The target was a DUF1801 domain-containing protein from a Chloroflexota bacterium.

Target sequence: MSDPVGEAVGDLAVELAEAIEGVASSLDPRPSRGSSDGATVWSIGGSPIASLFAASASFRVGPEIGAAARNTPDAAASPLGRDWVAFSPPRLDGHALDRLVAWFGAAYRRAR

Starting nanobody, numbered sequentially along its chain: EVQLVESGGGLVQAGGSLRLSCVASGIDVGSHYLAWYRQPPGNERDWVATIFRESIKYADSVKGRFTVSRDNAKNTLYLQMNSLEPEDTATYYCWDPFYGIWGQGTLVTVSS

Co-folded model of the target and the binder:
């Protein structure tokens, strides 16, 4: 028995979504989750702070953190703007999780 | 204010065991993302283990020898280290990437 190749890519996207939502669900105020143009979006007071499209997660960390973060492995400029960092790890290992949680935390604190 | 305080480090012979503690305040260890890192002398900090809710992940170098656990009543994270090797010599840190908070560290020295 074998799953389609697309299942493997979908698995990483699901893992990323679960990690972001797992962190979000422990916060007060809890970021709301919605959809926009094929992306899952987390927001505080209607302002987006994180966005997941396929296996690429973006976090609205601000221009200073955003500029520094782009020198990090698997991180890049986000199509969402200079306030955002895009993160596309090939696997969600402990290092990737640490970065994801750190950037979501920065985005959350900035928005509060 | 979020604070993390490590303890339990010391000198131990190769093959021995040691348990580290990380007492947290300002967060709930039962629902919060926390990690153990270590910094060998003259080297960068290396990821050791991560705990988030029921999910625990370990670096390959420590799998089978190190175990993470917590005591929610004491708001404390533990790292049980067995079968210690001289290469495990490092300052061990408790890390909260969401808030960007490190503990002060606790030194573990493994003699041959």
């Amino acid at each position: 028995m074998s799953d389609p190749v697309g299942e493997a890519v979908g698995d990483l996207a699901v893992e990323l979504a679960e990690a972001i939502e797992g962190v979000a669900s422990s916060l007060d105020p809890r970021p709301s989750r919605g959809s926009s143009d094929g992306a899952t979006v987390w927001s505080i007071g209607g302002s987006p702070i994180a966005s997941l499209f396929a296996a690429s997660a973006s976090f609205r960390v601000g221009p200073e953190i955003g500029a520094a973060a782009r020198n990090t492995p698997d991180a890049a400029a986000s199509p969402l703007g200079r306030d955002w960092v895009a993160f596309s790890p090939p696997r969600l290992d402990g290092h990737a999780l640490d970065r994801l949680v750190a950037w979501f935390g920065a985005a959350y604190r900035r928005a509060r | 204010e979020v604070q993390l305080v490590e303890s339990g480090g010391g000198l131990v012979q190769a093959g021995g065991s040691l348990r580290l503690s990380c007492v947290a305040s300002g967060i709930d260890v039962g629902s919060h993302y926390l990690a153990w890192y270590r910094q060998p002398p003259g080297n960068e900090r290396d990821w050791v283990a991560t705990i988030f809710r029921e999910s625990i992940k370990y670096a390959d170098s420590v799998k089978g020898r190190f175990t993470v656990s917590r005591d929610n009543a004491k708001n404390t994270l533990y790292l049980q280290m067995n079968s210690l090797e001289p290469e495990d010599t490092a300052t061990y840190y408790c890390w909260d990437p969401f808030y960007g908070i490190w503990g002060q560290g606790t030194l573990v020295t493994v003699s041959s």

All structures, and the direction of every change in binding, were computational predictions that no measurement confirmed.

The first step, p.Pro97Tyr in the binder's CDR3, was predicted to be strongly deleterious. Proline had rested against Asp98, Val101 and Ala102 on a target helix, whereas the tyrosine variant could not be placed reliably. The aromatic ring probably needed more room than this site offered.

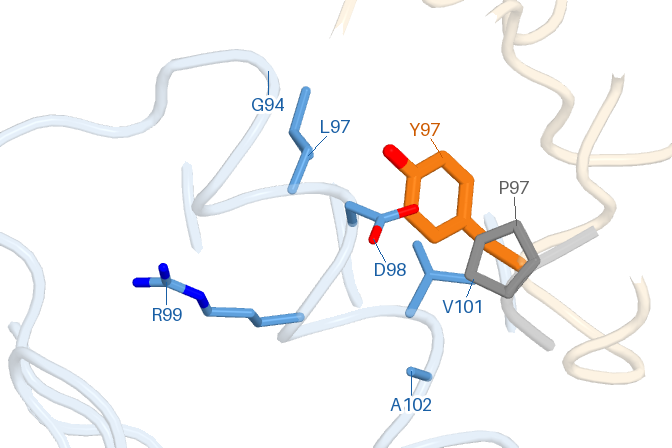
The p.Pro97Tyr variant laid onto the earlier pose, with the old side chain gray, the new one orange, and target residues including Asp98, Val101 and Ala102 blue. Only one of the repeated predictions is pictured each time, with dashes for its possible hydrogen bonds; the description keeps to bonds found in a majority of the models.

In CDR1, p.Tyr33Phe was predicted to be neutral. Phenylalanine preserved the packing against target Leu97, Asp98 and Val101 but lacked tyrosine's hydrogen bond to the Asp98 backbone, which suggested that the bond contributed little. The starting design remained the incumbent.

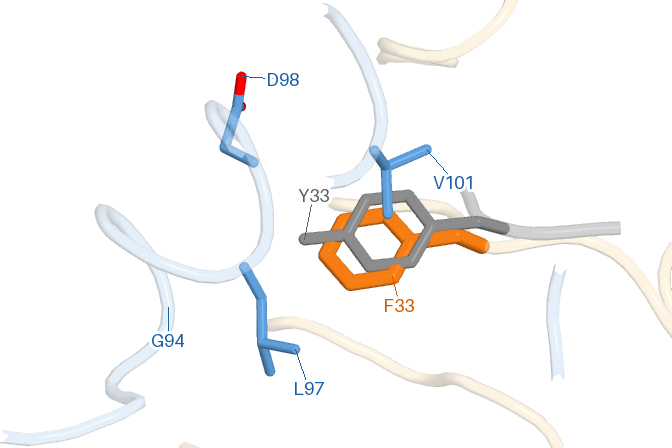
The p.Tyr33Phe substitution beside target Leu97, Asp98 and Val101.

The next step combined p.His32Leu in CDR1 with p.Arg53Gln in CDR2, and the pair came out ahead in the prediction. Neither residue at position 32 touched the target steadily. Arg53 had hydrogen-bonded to target Ser25, while glutamine only grazed Gly22. Elsewhere, binder Tyr33 traded packing on target Leu97 for Val23 and gained a hydrogen bond to the Gly22 backbone. Binder Tyr37 reached target His95, Phe52 left target Gly22, and Trp95 lost its hydrogen bond to target Asp98. Neither substitution could be credited alone, and both were carried forward.

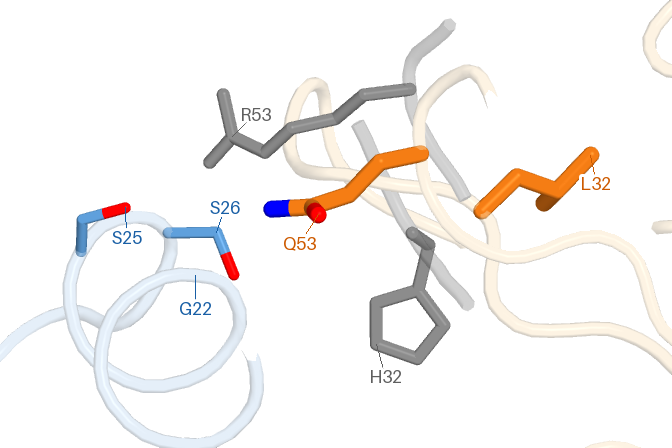
The p.His32Leu and p.Arg53Gln substitutions with target Gly22, Ser25 and Ser26.

Against this incumbent, p.Ala35Asn in CDR1 came out far behind in the prediction. Alanine had just brushed target Asp98, and with asparagine no dependable binding geometry emerged. The larger amide may have crowded the aspartate and the binder groups around it.

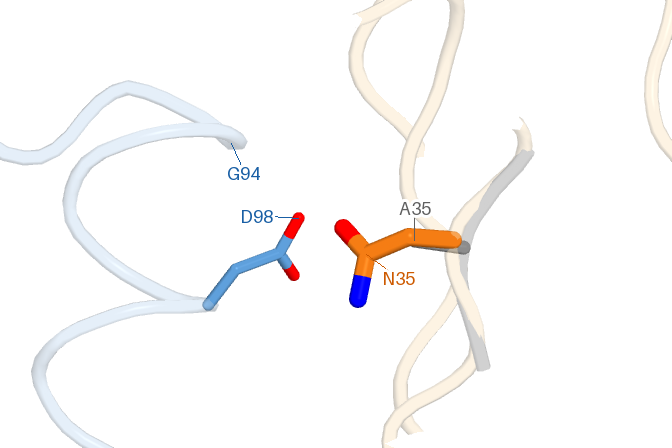
The p.Ala35Asn variant superimposed on the earlier pose, near target Gly94 and Asp98.

The CDR2 substitution p.Thr50Val was predicted to be severely deleterious. Threonine had packed on target Gly94 and Asp98, hydrogen-bonding to the glycine backbone and to the aspartate. The valine variant had no trustworthy pose. Because valine is nearly the same shape but has a methyl in place of the hydroxyl, the loss of hydrogen bonding was the likely cause.

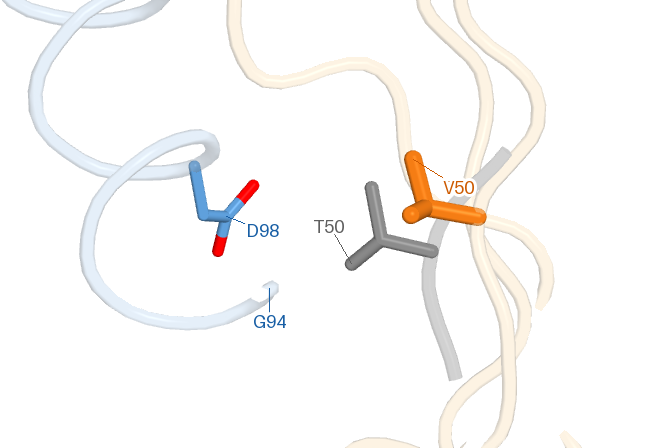
Target Gly94 and Asp98 beside the binder's p.Thr50Val substitution.

Also in CDR2, p.Phe52Leu came out well behind the incumbent in the prediction. The phenyl ring had covered a hydrophobic patch formed by target Ala19, Val23, Leu97 and Val101. With leucine, the binder's placement became uncertain. Hydrophobicity alone seemed insufficient without the breadth of a flat ring.

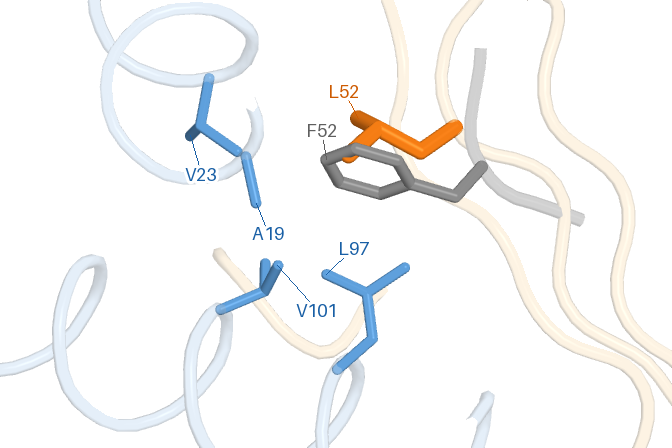
The p.Phe52Leu substitution among target Ala19, Val23, Leu97 and Val101.

Back in CDR3, p.Pro97Val was predicted to be highly deleterious. Proline's fit against target Asp98, Val101 and Ala102 gave way to a complex that could not be modelled with confidence. Although similar in size, valine is branched and leaves the backbone freer, so it may have disturbed either the fit or the loop's shape.

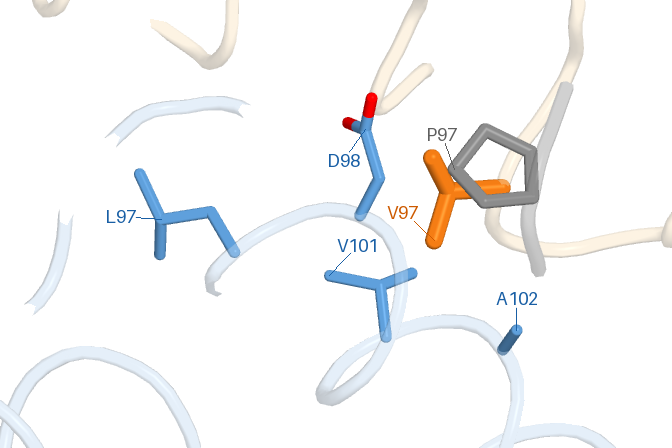
The p.Pro97Val variant overlaid on the earlier pose, with target Asp98, Val101 and Ala102.

With p.Ser55Tyr in CDR2, the design came out far behind in the prediction. Serine had made no lasting contact with the target, yet the tyrosine variant lacked a credible pose. The contacts did not explain this result.

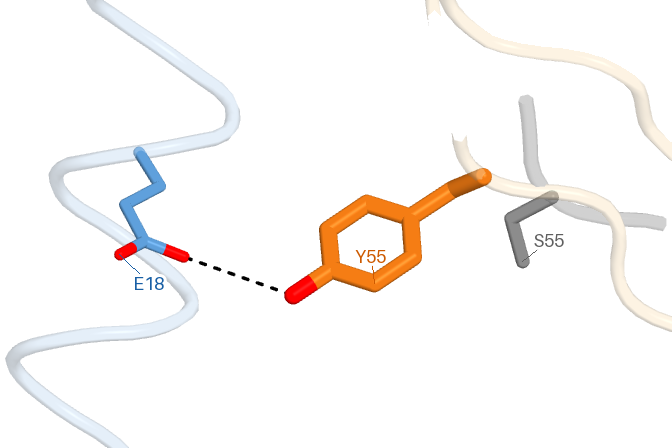
The p.Ser55Tyr substitution and target Glu18.

The following step, p.Phe52Ser in CDR2, was predicted to be deleterious. The small polar side chain gave up the ring's packing on target Ala19, Val23, Leu97 and Val101. Binder Tyr33 picked up target Leu97, and binder Lys57 bonded to the target's Leu92 backbone, but Tyr33 lost its bond to target Gly22 and binder Thr50 lost its hold on target Gly94. As with leucine, poorer coverage of the hydrophobic patch was a plausible cause.

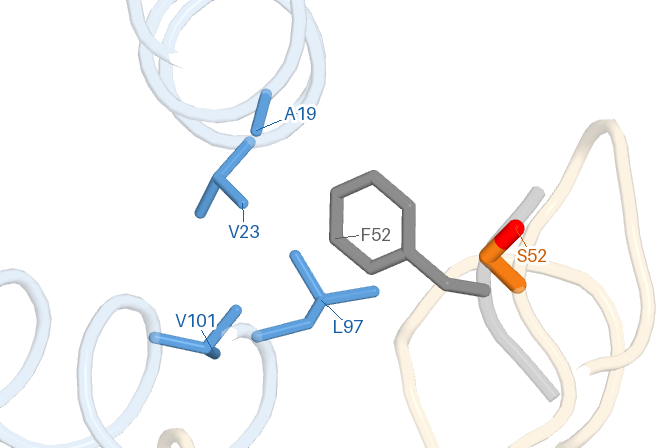
Target Ala19, Val23, Leu97 and Val101 around the binder's p.Phe52Ser substitution.

Nearby, p.Thr50Lys came out behind by a wide margin in the prediction. Threonine's close polar fit to target Gly94 and Asp98 was replaced by no reliable arrangement. Although lysine can pair with aspartate, this result and the valine result together suggested that the site needed a short side chain bearing a hydroxyl.

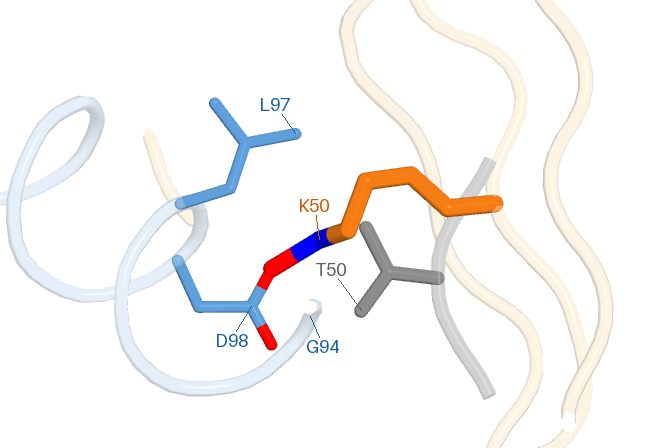
The p.Thr50Lys substitution with target Gly94, Leu97 and Asp98.

In CDR1, p.Tyr33Gly was predicted to be strongly beneficial. Tyrosine had packed on target Val23 and Val101 and bonded to the Gly22 backbone, whereas glycine made no steady contact, so the contacts alone did not account for the gain. Since phenylalanine had been neutral in the starting design, the ring itself may have hindered seating, or glycine may have let the loop relax. This variant became the incumbent.

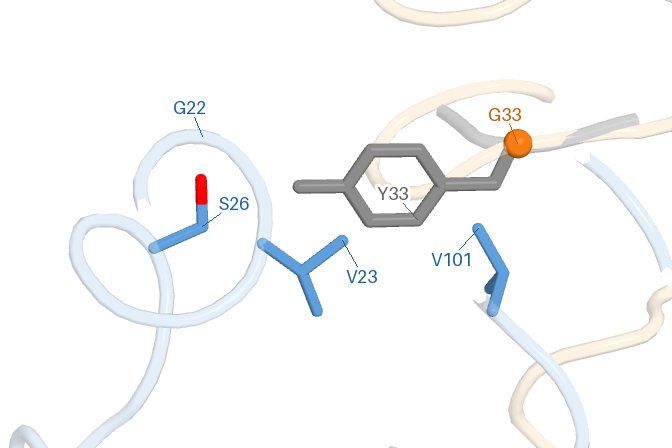
The p.Tyr33Gly substitution beside target Gly22, Val23, Ser26 and Val101.

On that background, p.Pro97Ala in CDR3 came out behind in the prediction. Alanine kept proline's contacts with target Asp98, Val101 and Ala102. Its small size may explain why the penalty was milder than for tyrosine or valine, while the remaining cost pointed to proline's ring and its restraint of the backbone.

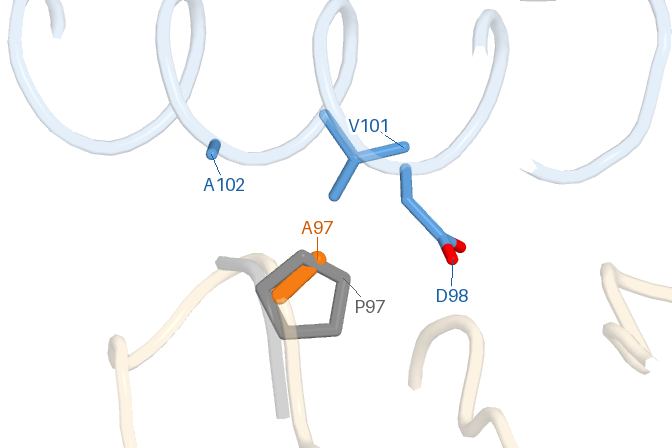
Target Asp98, Val101 and Ala102 next to the binder's p.Pro97Ala substitution.

At the same position, p.Pro97Asp was predicted to be strongly deleterious. No convincing complex was obtained. Besides removing the ring that had lain against target Asp98, Val101 and Ala102, the substitution would have brought a carboxylate close to that aspartate, probably adding charge repulsion.

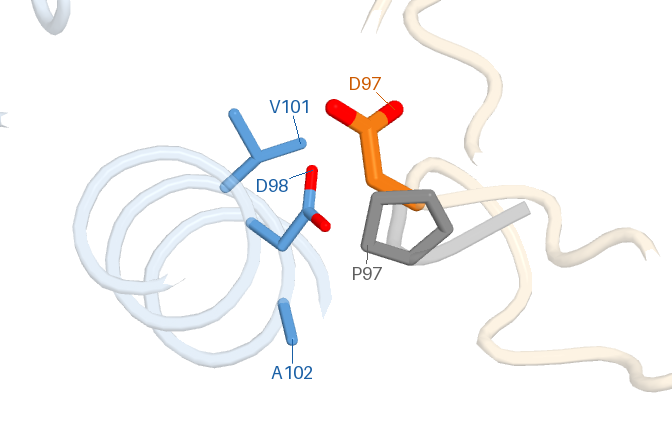
The p.Pro97Asp variant laid onto the earlier pose, by target Asp98, Val101 and Ala102.

The CDR1 substitution p.Leu32Tyr came out about level with the incumbent in the prediction. Leucine had by then been in glancing contact with target Val23, Ser26, Leu27 and Val101, and tyrosine packed more fully on Val23 and Leu27. The closer contact brought no evident advantage, and leucine was retained.

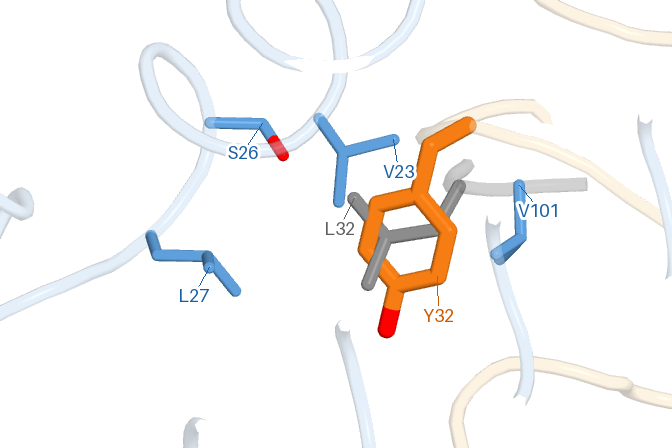
The p.Leu32Tyr substitution with target Val23, Ser26, Leu27 and Val101.

In CDR3, p.Phe98His was predicted to be severely deleterious. Phenylalanine had nestled among target Val23, Leu27, Val101, Gly105 and Tyr108, with its backbone hydrogen-bonded to target Arg109. The histidine variant could not be positioned with any certainty. Its smaller, more polar ring presumably suited this largely nonpolar pocket poorly.

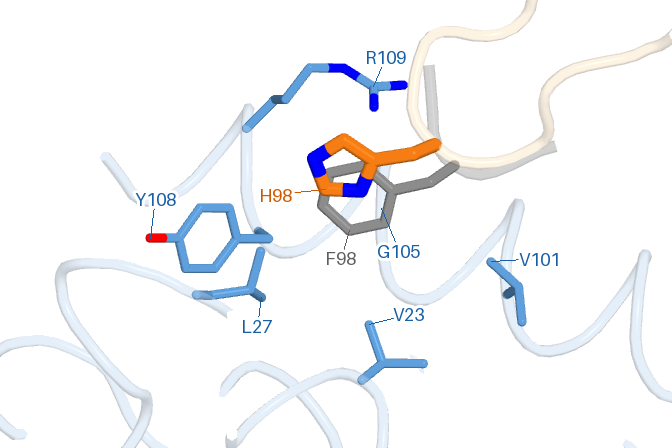
The p.Phe98His variant superimposed on the earlier pose, among target Val23, Leu27, Val101, Gly105, Tyr108 and Arg109.

Further along CDR3, p.Gly100Asp came out ahead in the prediction. Neither residue touched the target consistently, so the contacts offered no explanation, although reduced loop flexibility was one possibility. The aspartate was carried forward in the new incumbent.

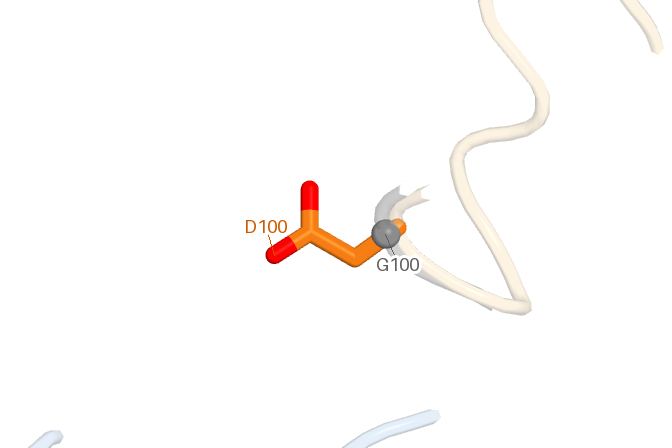
The p.Gly100Asp substitution, with no target residue near enough to be drawn.

The CDR1 substitution p.Ala35Phe was predicted to be highly deleterious. Where alanine had only skimmed target Asp98, phenylalanine pressed against Gly94, Leu97 and Asp98, and binder Gln53 gained packing on target Gly22. However, binder Tyr37 lost target His95, and binder Thr50 lost its packing and hydrogen bond to target Gly94. Together with the asparagine result, this suggested that added bulk displaced more valuable neighbouring interactions. The incumbent stood.

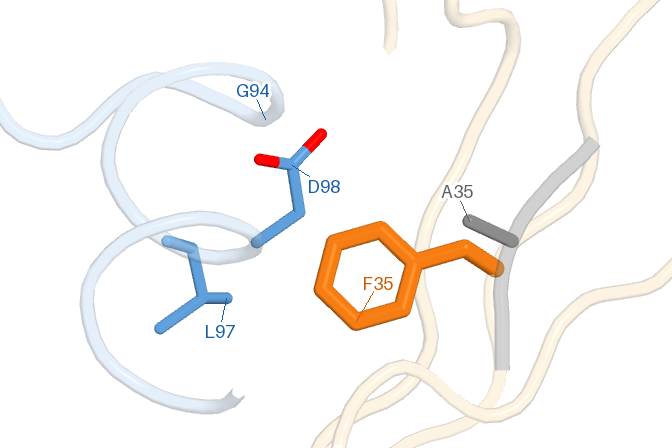
The p.Ala35Phe substitution beside target Gly94, Leu97 and Asp98.

The best design overall carried p.His32Leu, p.Tyr33Gly, p.Arg53Gln and p.Gly100Asp. It came out far ahead of the starting nanobody in the prediction, with a confidently modelled interface.

Final sequence: EVQLVESGGGLVQAGGSLRLSCVASGIDVGSLGLAWYRQPPGNERDWVATIFQESIKYADSVKGRFTVSRDNAKNTLYLQMNSLEPEDTATYYCWDPFYDIWGQGTLVTVSS

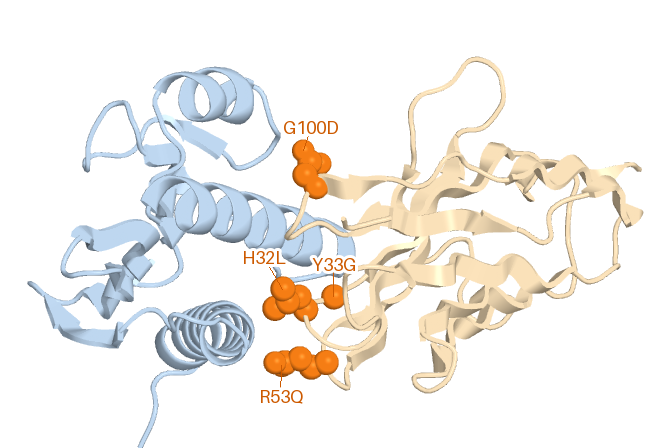
The whole final complex, with the target pale blue, the binder pale orange, and side chains that differ from the start as orange spheres.

Against this target, the predictions favored aromatic cover for the nonpolar helical surface and a close polar fit around its Asp98. Binder Phe52 and Phe98 supplied the cover, Pro97 fitted compactly against the helix, and Thr50 offered a short hydroxyl-bearing side chain to target Gly94 and Asp98. Binder Tyr37 also hydrogen-bonded to that aspartate, while the binder's Trp47, Lys57 and Trp95 added packing, although these positions were never varied. Outside the main contacts, the predictions favored small alanine at binder position 35, glycine at 33, aspartate at 100, and Leu32 with Gln53 as a pair. They disfavored bulk at 35, tyrosine at 55, smaller or more polar replacements for either phenylalanine, and every tested replacement of Thr50 or Pro97.